The target is a PapG chaperone-binding domain-containing protein from Serratia, possibly just one domain of it. The binder is a 113-residue nanobody.

Target sequence: MPGGAQCVAPEVSQNICDIRKRLIELNHGRLRAEEINGNAATAQLTVVCTMPFTVPVMSADRSGDLYFNGGKQFRSELKINGVDIGTGLVVKTNSAGTPLTLTSTLAGYDGSVGEFQGSKIIIVSLP

Starting nanobody: DVQLQASGGGSVQAGGSLRLSCVASQNIPDPVSMGWYRQVPGSQRERVALIFLDRIVYAGSVEGRFTISRDNAKNSIYLQMNNLKPEDSAVYYCRAGSDTEYWGQGTQVTVSS

This is the structural model for those sequences.
Amino acid sequence: MPGGAQCVAPEVSQNICDIRKRLIELNHGRLRAEEINGNAATAQLTVVCTMPFTVPVMSADRSGDLYFNGGKQFRSELKINGVDIGTGLVVKTNSAGTPLTLTSTLAGYDGSVGEFQGSKIIIVSLP
Amino acid sequence: DVQLQASGGGSVQAGGSLRLSCVASQNIPDPVSMGWYRQVPGSQRERVALIFLDRIVYAGSVEGRFTISRDNAKNSIYLQMNNLKPEDSAVYYCRAGSDTEYWGQGTQVTVSS
């Protein structure tokens, strides 16, 4: 930094925050029926802001559960750092980013066979 | 250590155009944000145009008139400023953010009516 000639300090005027990747895949692989309940898959979720800031991270629909087959039983229970994504958590971060662990745990297996998949939207919400 | 060098400022009549350039002294891999801020004396720096992750964001006052772009091969970002107005007069600073935040020294833009 040049001395004395230009005394401009960095300022935070307008901050933008988001999740670094637009798509995060959680893949449980091939499972036998007895392996389904309790099976967990993890992925990294990194929260970034242009400047240091503290933001809430949660599911857009405020639910931590992703149900399969249109039912109300067989589901993925989604958590970030052990916290249900419907409840969400507050993250202090910056441009380097703060990595979080996203976990999908299967529960309520209904005996269905075949491929199961779904999606859920996670947002960075300003207070 | 990365240094950002901004250039391309100057004086122009209202309605004119200028193109700002910002060159990084070395590659910044996988940046979170790169863009331009501006400051009028006595005011805070304000965001003008930013490449944030996979999105481009403009201040409302410049949307449609300014275009930001990046040339990875030249470690450079650019700001094409068209239809300039006196209220665009400011010192323009380039910024890059990754695991570290980098600022350029600024380049003066003066728009006469």

The site combines a mixed polar and hydrophobic stretch from Glu11 to Arg22, a strand and loop from Val48 to Met51, and a loop bearing Ser95 and Ala96. Numbering is sequential along each chain and follows no antibody scheme. All structures and binding outcomes here are predictions, with no measured affinities behind them. Each round makes substitutions in the reference, meaning the best nanobody so far.

Problem. How do Asp30→Glu in CDR1 and Ser98→Asp in CDR3 fare together?

Solution. The pair ranks far worse, with no reliable pose. Binder Asp30 holds target Arg20 by a salt bridge and a backbone hydrogen bond, while Ser98 bonds through its backbone to target Ser95 and Ala96. A longer acid could misalign the first contact, or a new charge disturb the second; the round cannot separate them.

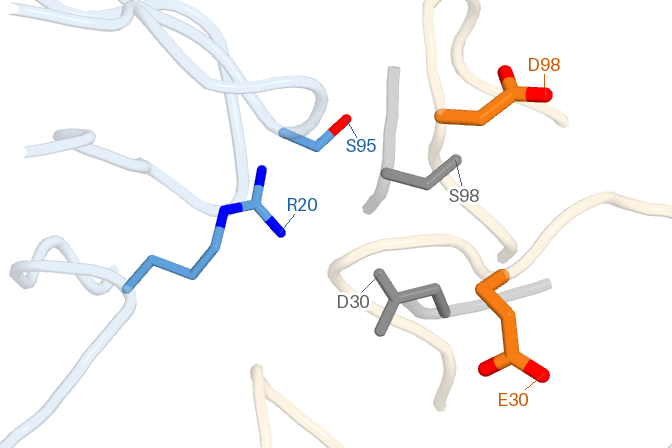
Asp30→Glu and Ser98→Asp near target Arg20 and Ser95, with old side chains gray, new ones orange and target residues blue. Here and below, any dashes link polar atoms that lie close in one sampled model; the text counts only contacts that most of the models share.

Problem. What does Asp99→Arg in CDR3 do?

Solution. Computed binding is essentially unchanged, and the reference stays. Either side chain only grazes target Ala96, which probably explains why reversing the charge matters so little.

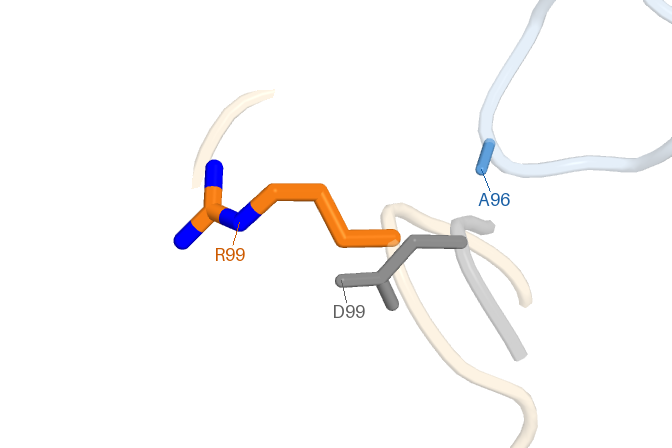
Asp99→Arg beside target Ala96.

Problem. What follows from Asp30→Pro with Pro31→Arg, both in CDR1?

Solution. Computed binding goes down sharply, and the pose becomes uncertain. Proline cannot replace Asp30's salt bridge to target Arg20, and the new arginine brings a like charge to a position that brushes that residue. Moving the proline may also reshape the loop.

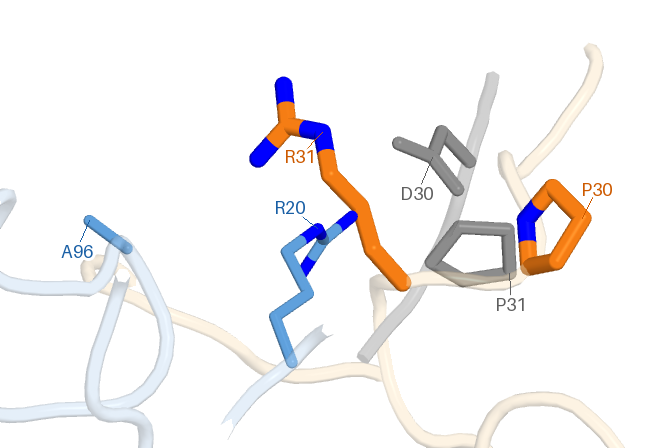
Asp30→Pro and Pro31→Arg overlaid on the earlier pose, with target Arg20 and Ala96.

Problem. How do Phe52→Thr in CDR2 and Glu101→Arg in CDR3 compare with the reference?

Solution. They rank far worse and yield no dependable pose. Binder Phe52 lies against target Ile16, Cys17, Asp18, Val48 and Thr50, a surface too broad for threonine to cover. Glu101 has no lasting contact, so losing the ring is the likelier cause, though it is not tested alone.

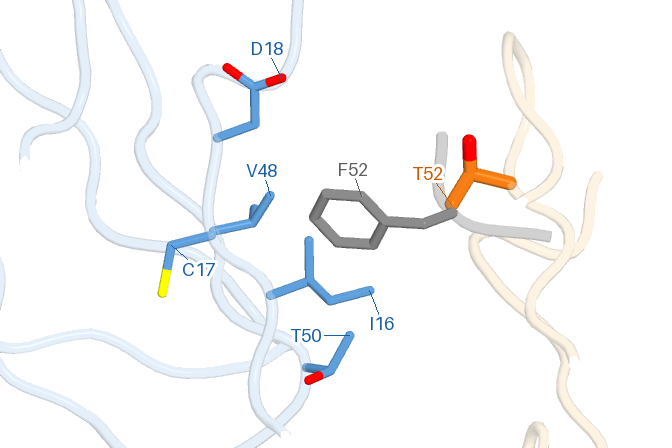
Phe52→Thr overlaid on the earlier pose, with target Ile16, Cys17, Asp18, Val48 and Thr50.

Problem. What is the effect of Arg95→Pro at the base of CDR3?

Solution. Computed binding falls steeply, leaving no trustworthy pose. Binder Arg95 donates a hydrogen bond to the backbone of target Thr50. Proline cannot supply it and may distort the nanobody's own backbone.

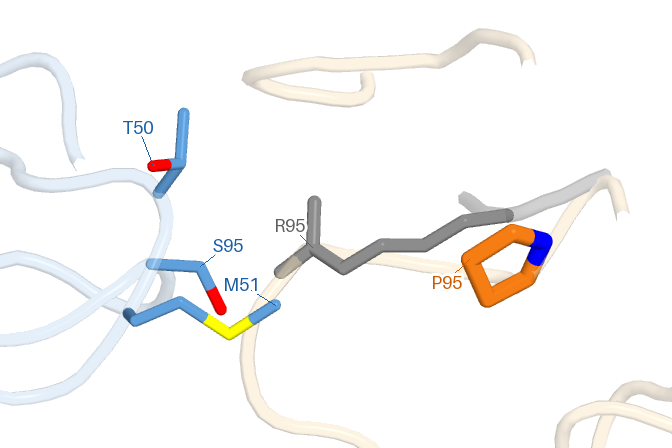
Arg95→Pro overlaid on the earlier pose, with target Thr50, Met51 and Ser95.

Problem. And Arg95→Ala?

Solution. This ranks worse, though less severely, and the pose is again uncertain. Alanine is easier on a backbone than proline but equally unable to reach target Thr50, suggesting that the arginine side chain itself matters.

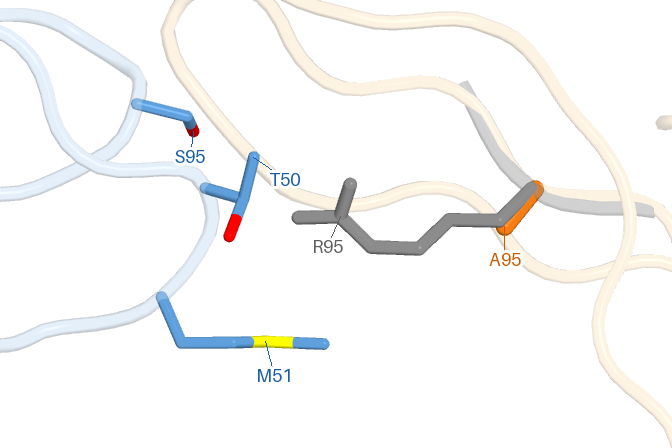
Arg95→Ala overlaid on the earlier pose, with target Thr50, Met51 and Ser95.

Problem. What happens with Phe52→Tyr and Leu53→Met in CDR2?

Solution. The design ranks far worse, without a credible pose. Tyrosine adds a hydroxyl to the ring resting between target Ile16 and Val48, and methionine replaces a branched leucine lying against target Arg20 and Val48. The fit may be too close for these modest changes, but either could be responsible.

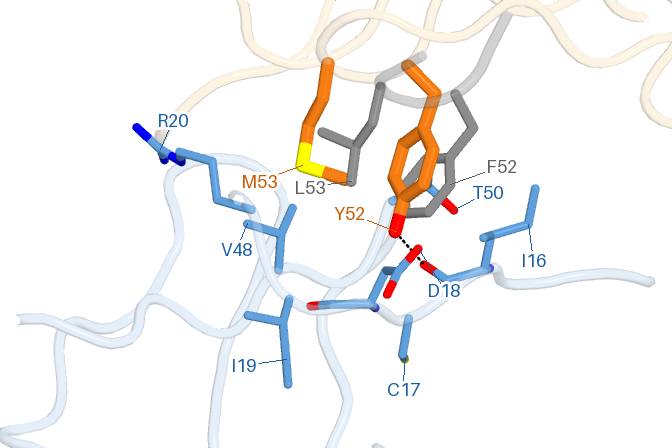
Phe52→Tyr and Leu53→Met with target Ile16 through Arg20, Val48 and Thr50.

Problem. Where does Glu101→Thr in CDR3 rank?

Solution. It comes out about level and is not kept. Threonine makes a hydrogen bond to target Ser95, where glutamate had no stable partner. An exposed bond may gain little over bonding to water.

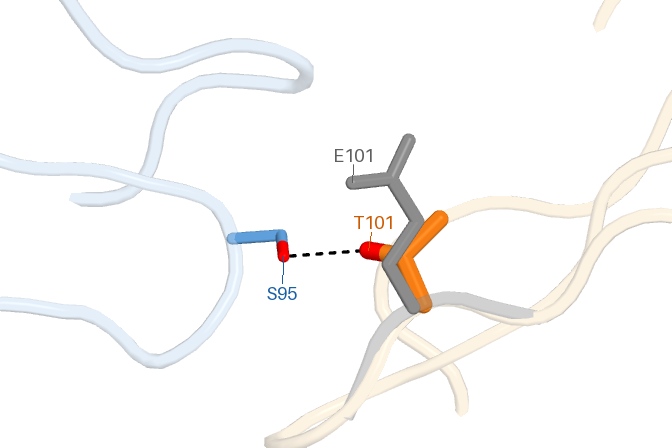
Glu101→Thr near target Ser95, with the old binder overlaid on the new pose.

Problem. How does Asp30→Trp in CDR1 fare?

Solution. Computed binding goes down. Tryptophan rests against target Arg20, but the salt bridge and backbone hydrogen bond disappear. Aromatic packing seems an inadequate replacement for charge pairing here.

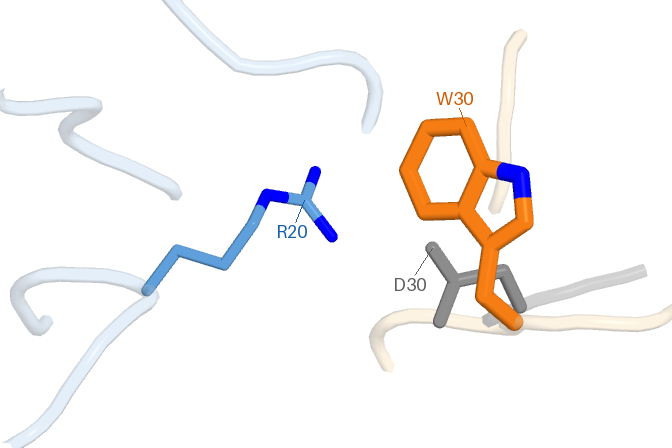
Asp30→Trp beside target Arg20.

Problem. What comes of Val32→Glu in CDR1?

Solution. The variant ranks worse, and its placement is unreliable. Binder Val32 makes a hydrophobic contact with target Val48. A carboxylate there plausibly pays for shedding water, even with target Arg20 nearby.

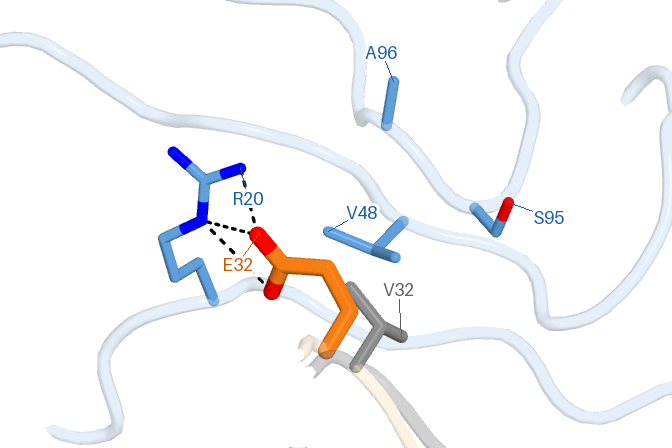
Val32→Glu among target Arg20, Val48, Ser95 and Ala96.

Problem. What does Pro31→Glu in CDR1 do?

Solution. Computed binding drops heavily, and no clear pose emerges. Binder Pro31 only skims target Arg20, so lost contact hardly explains this. Its ring may instead hold CDR1 in shape.

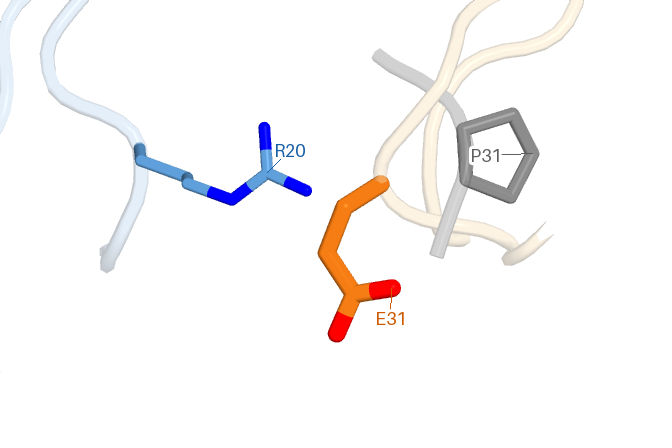
Pro31→Glu overlaid on the earlier pose, with target Arg20.

Problem. And Pro31→His?

Solution. This too ranks far worse, with no settled pose. An acid and a largely neutral ring give the same result, supporting the inference that proline's backbone constraint is what counts.

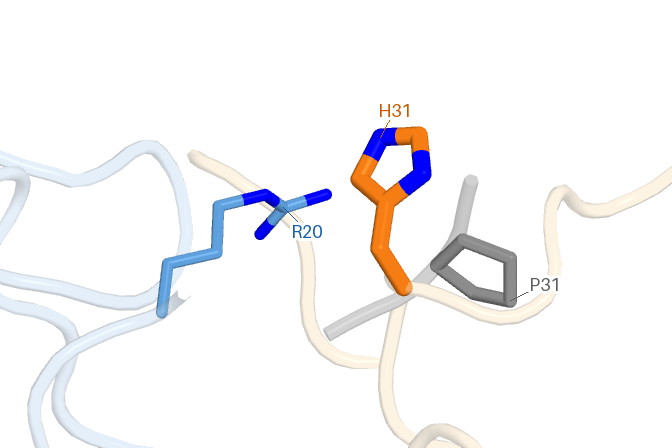
Pro31→His overlaid on the earlier pose, with target Arg20.

Problem. How do Val32→Lys in CDR1 and Val57→Asn in CDR2 fare together?

Solution. They rank better, and both enter the reference. Lysine keeps the contact with target Val48, adds packing against target Arg20 and Ala96, and hydrogen-bonds to the Ala96 backbone. Asparagine, like valine, rests on target Ile16.

There are costs: binder Lys32 and Arg55 now sit near the like charges of target Arg20 and Arg22, respectively. Binder Asp30 loses its backbone bond to Arg20, while binder Arg47 and Phe52 lose touch with target Gln14 and Asp18, respectively. Lysine's long hydrocarbon stem and donor tip may outweigh these, but neither substitution is tested alone.

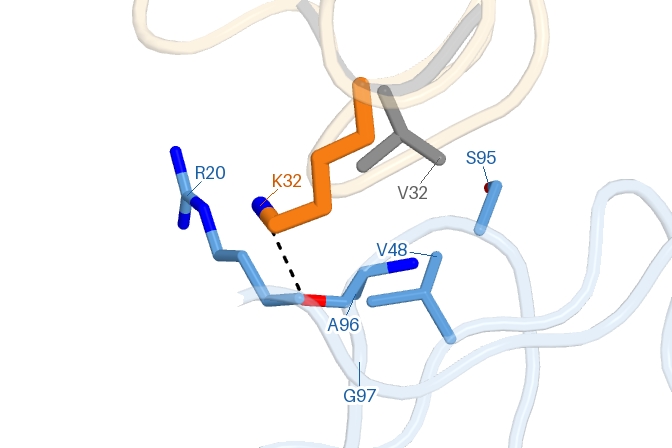
Val32→Lys among target Arg20, Val48, Ser95, Ala96 and Gly97.

Problem. What is the effect of Gly97→Ala in CDR3?

Solution. Computed binding goes up, and alanine is carried forward. Like glycine, it scarcely meets target Ser95. Elsewhere, however, binder Phe52 gains contact with target Cys49, and binder Arg95 with target Met51. The methyl group may act indirectly by steadying the loop.

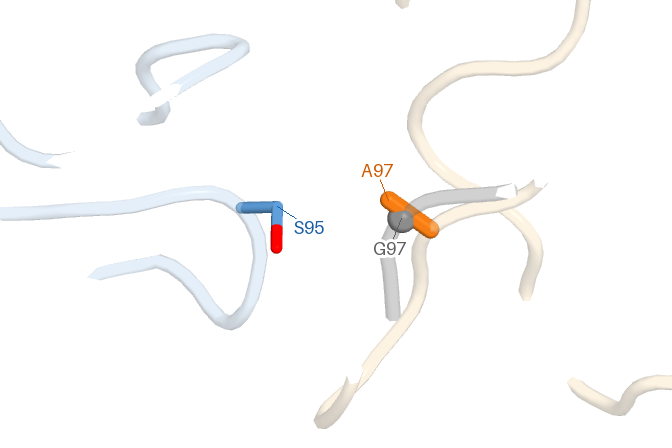
Gly97→Ala beside target Ser95.

Problem. What follows from Ser33→Asn in CDR1?

Solution. The result ranks far worse. Asparagine presses against target Thr50, which serine only brushed. Binder Lys32 gains contact with target Ser95 but loses its packing on Val48 and its bond to Ala96, and binder Asp30 loses the salt bridge to target Arg20. The extra bulk seems to push CDR1 out of position.

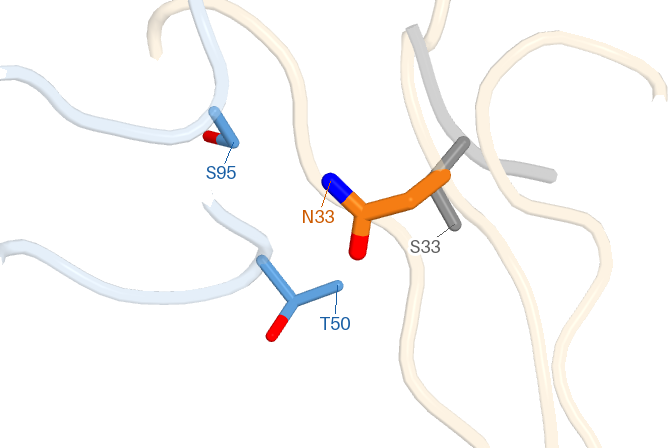
Ser33→Asn near target Thr50 and Ser95.

Problem. Where does Leu53→Ser in CDR2 rank?

Solution. It ranks far worse, with no convincing pose. In the current reference, Leu53 nestles against target Asp18, Arg20 and Val48. Small, polar serine probably leaves that space unfilled.

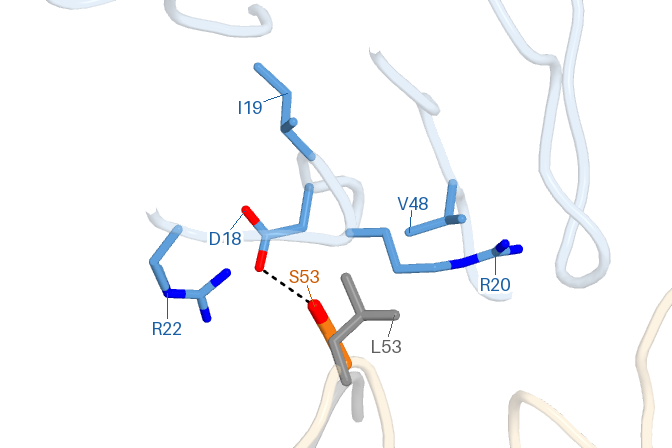
Leu53→Ser with target Asp18, Ile19, Arg20, Arg22 and Val48.

Problem. How does Ser98→Gly in CDR3 fare?

Solution. Computed binding goes up, and this becomes the reference. The hydrogen bonds to target Ser95 and Ala96 survive because they use the binder's backbone, and framework Trp103 now reaches target Met51. Glycine may let the loop settle more comfortably.

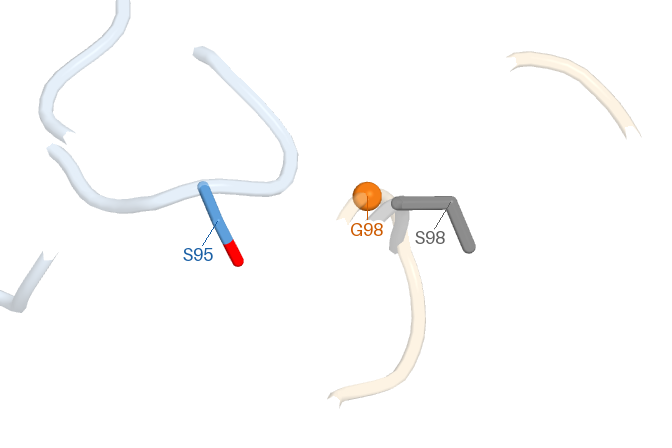
Ser98→Gly beside target Ser95.

The best design overall carries Val32→Lys, Val57→Asn, Gly97→Ala and Ser98→Gly. It ranks far better than the start, and its interface is predicted with confidence.

Final nanobody: DVQLQASGGGSVQAGGSLRLSCVASQNIPDPKSMGWYRQVPGSQRERVALIFLDRINYAGSVEGRFTISRDNAKNSIYLQMNNLKPEDSAVYYCRAAGDTEYWGQGTQVTVSS

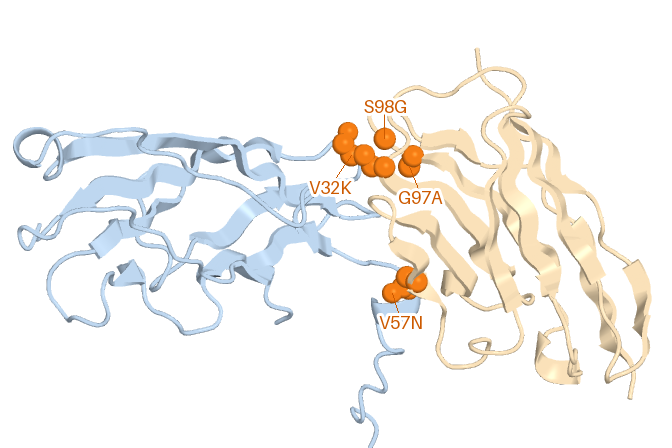
The final complex, with the target pale blue, the binder pale orange and side chains differing from the start as orange spheres.

The predictions favor a closely fitted hydrophobic center, with binder Phe52 spanning target Ile16, Cys17 and Val48 through Thr50, and Leu53 beside it. Around this, they favor an acid at binder position 30 for target Arg20 and a long donor, Arg95, for the target's Thr50 backbone. In the final model, binder Arg55 pairs with target Asp18 and bonds to the Ile19 and Arg20 backbone, while binder Tyr37, Arg95 and Trp103 gather around target Met51.

The target's Ser95–Ala96 loop is held by backbone hydrogen bonds, with small binder residues preferred at 97 and 98. Lysine at 32, accompanied by asparagine at 57, bridges that loop and target Val48. Binder positions 99 and 101 appear tolerant. The predictions argue against replacing Pro31 or Arg95, placing an acid at 32, enlarging Ser33 or shrinking the side chains at the hydrophobic center, and they caution that an added contact can displace more valuable ones.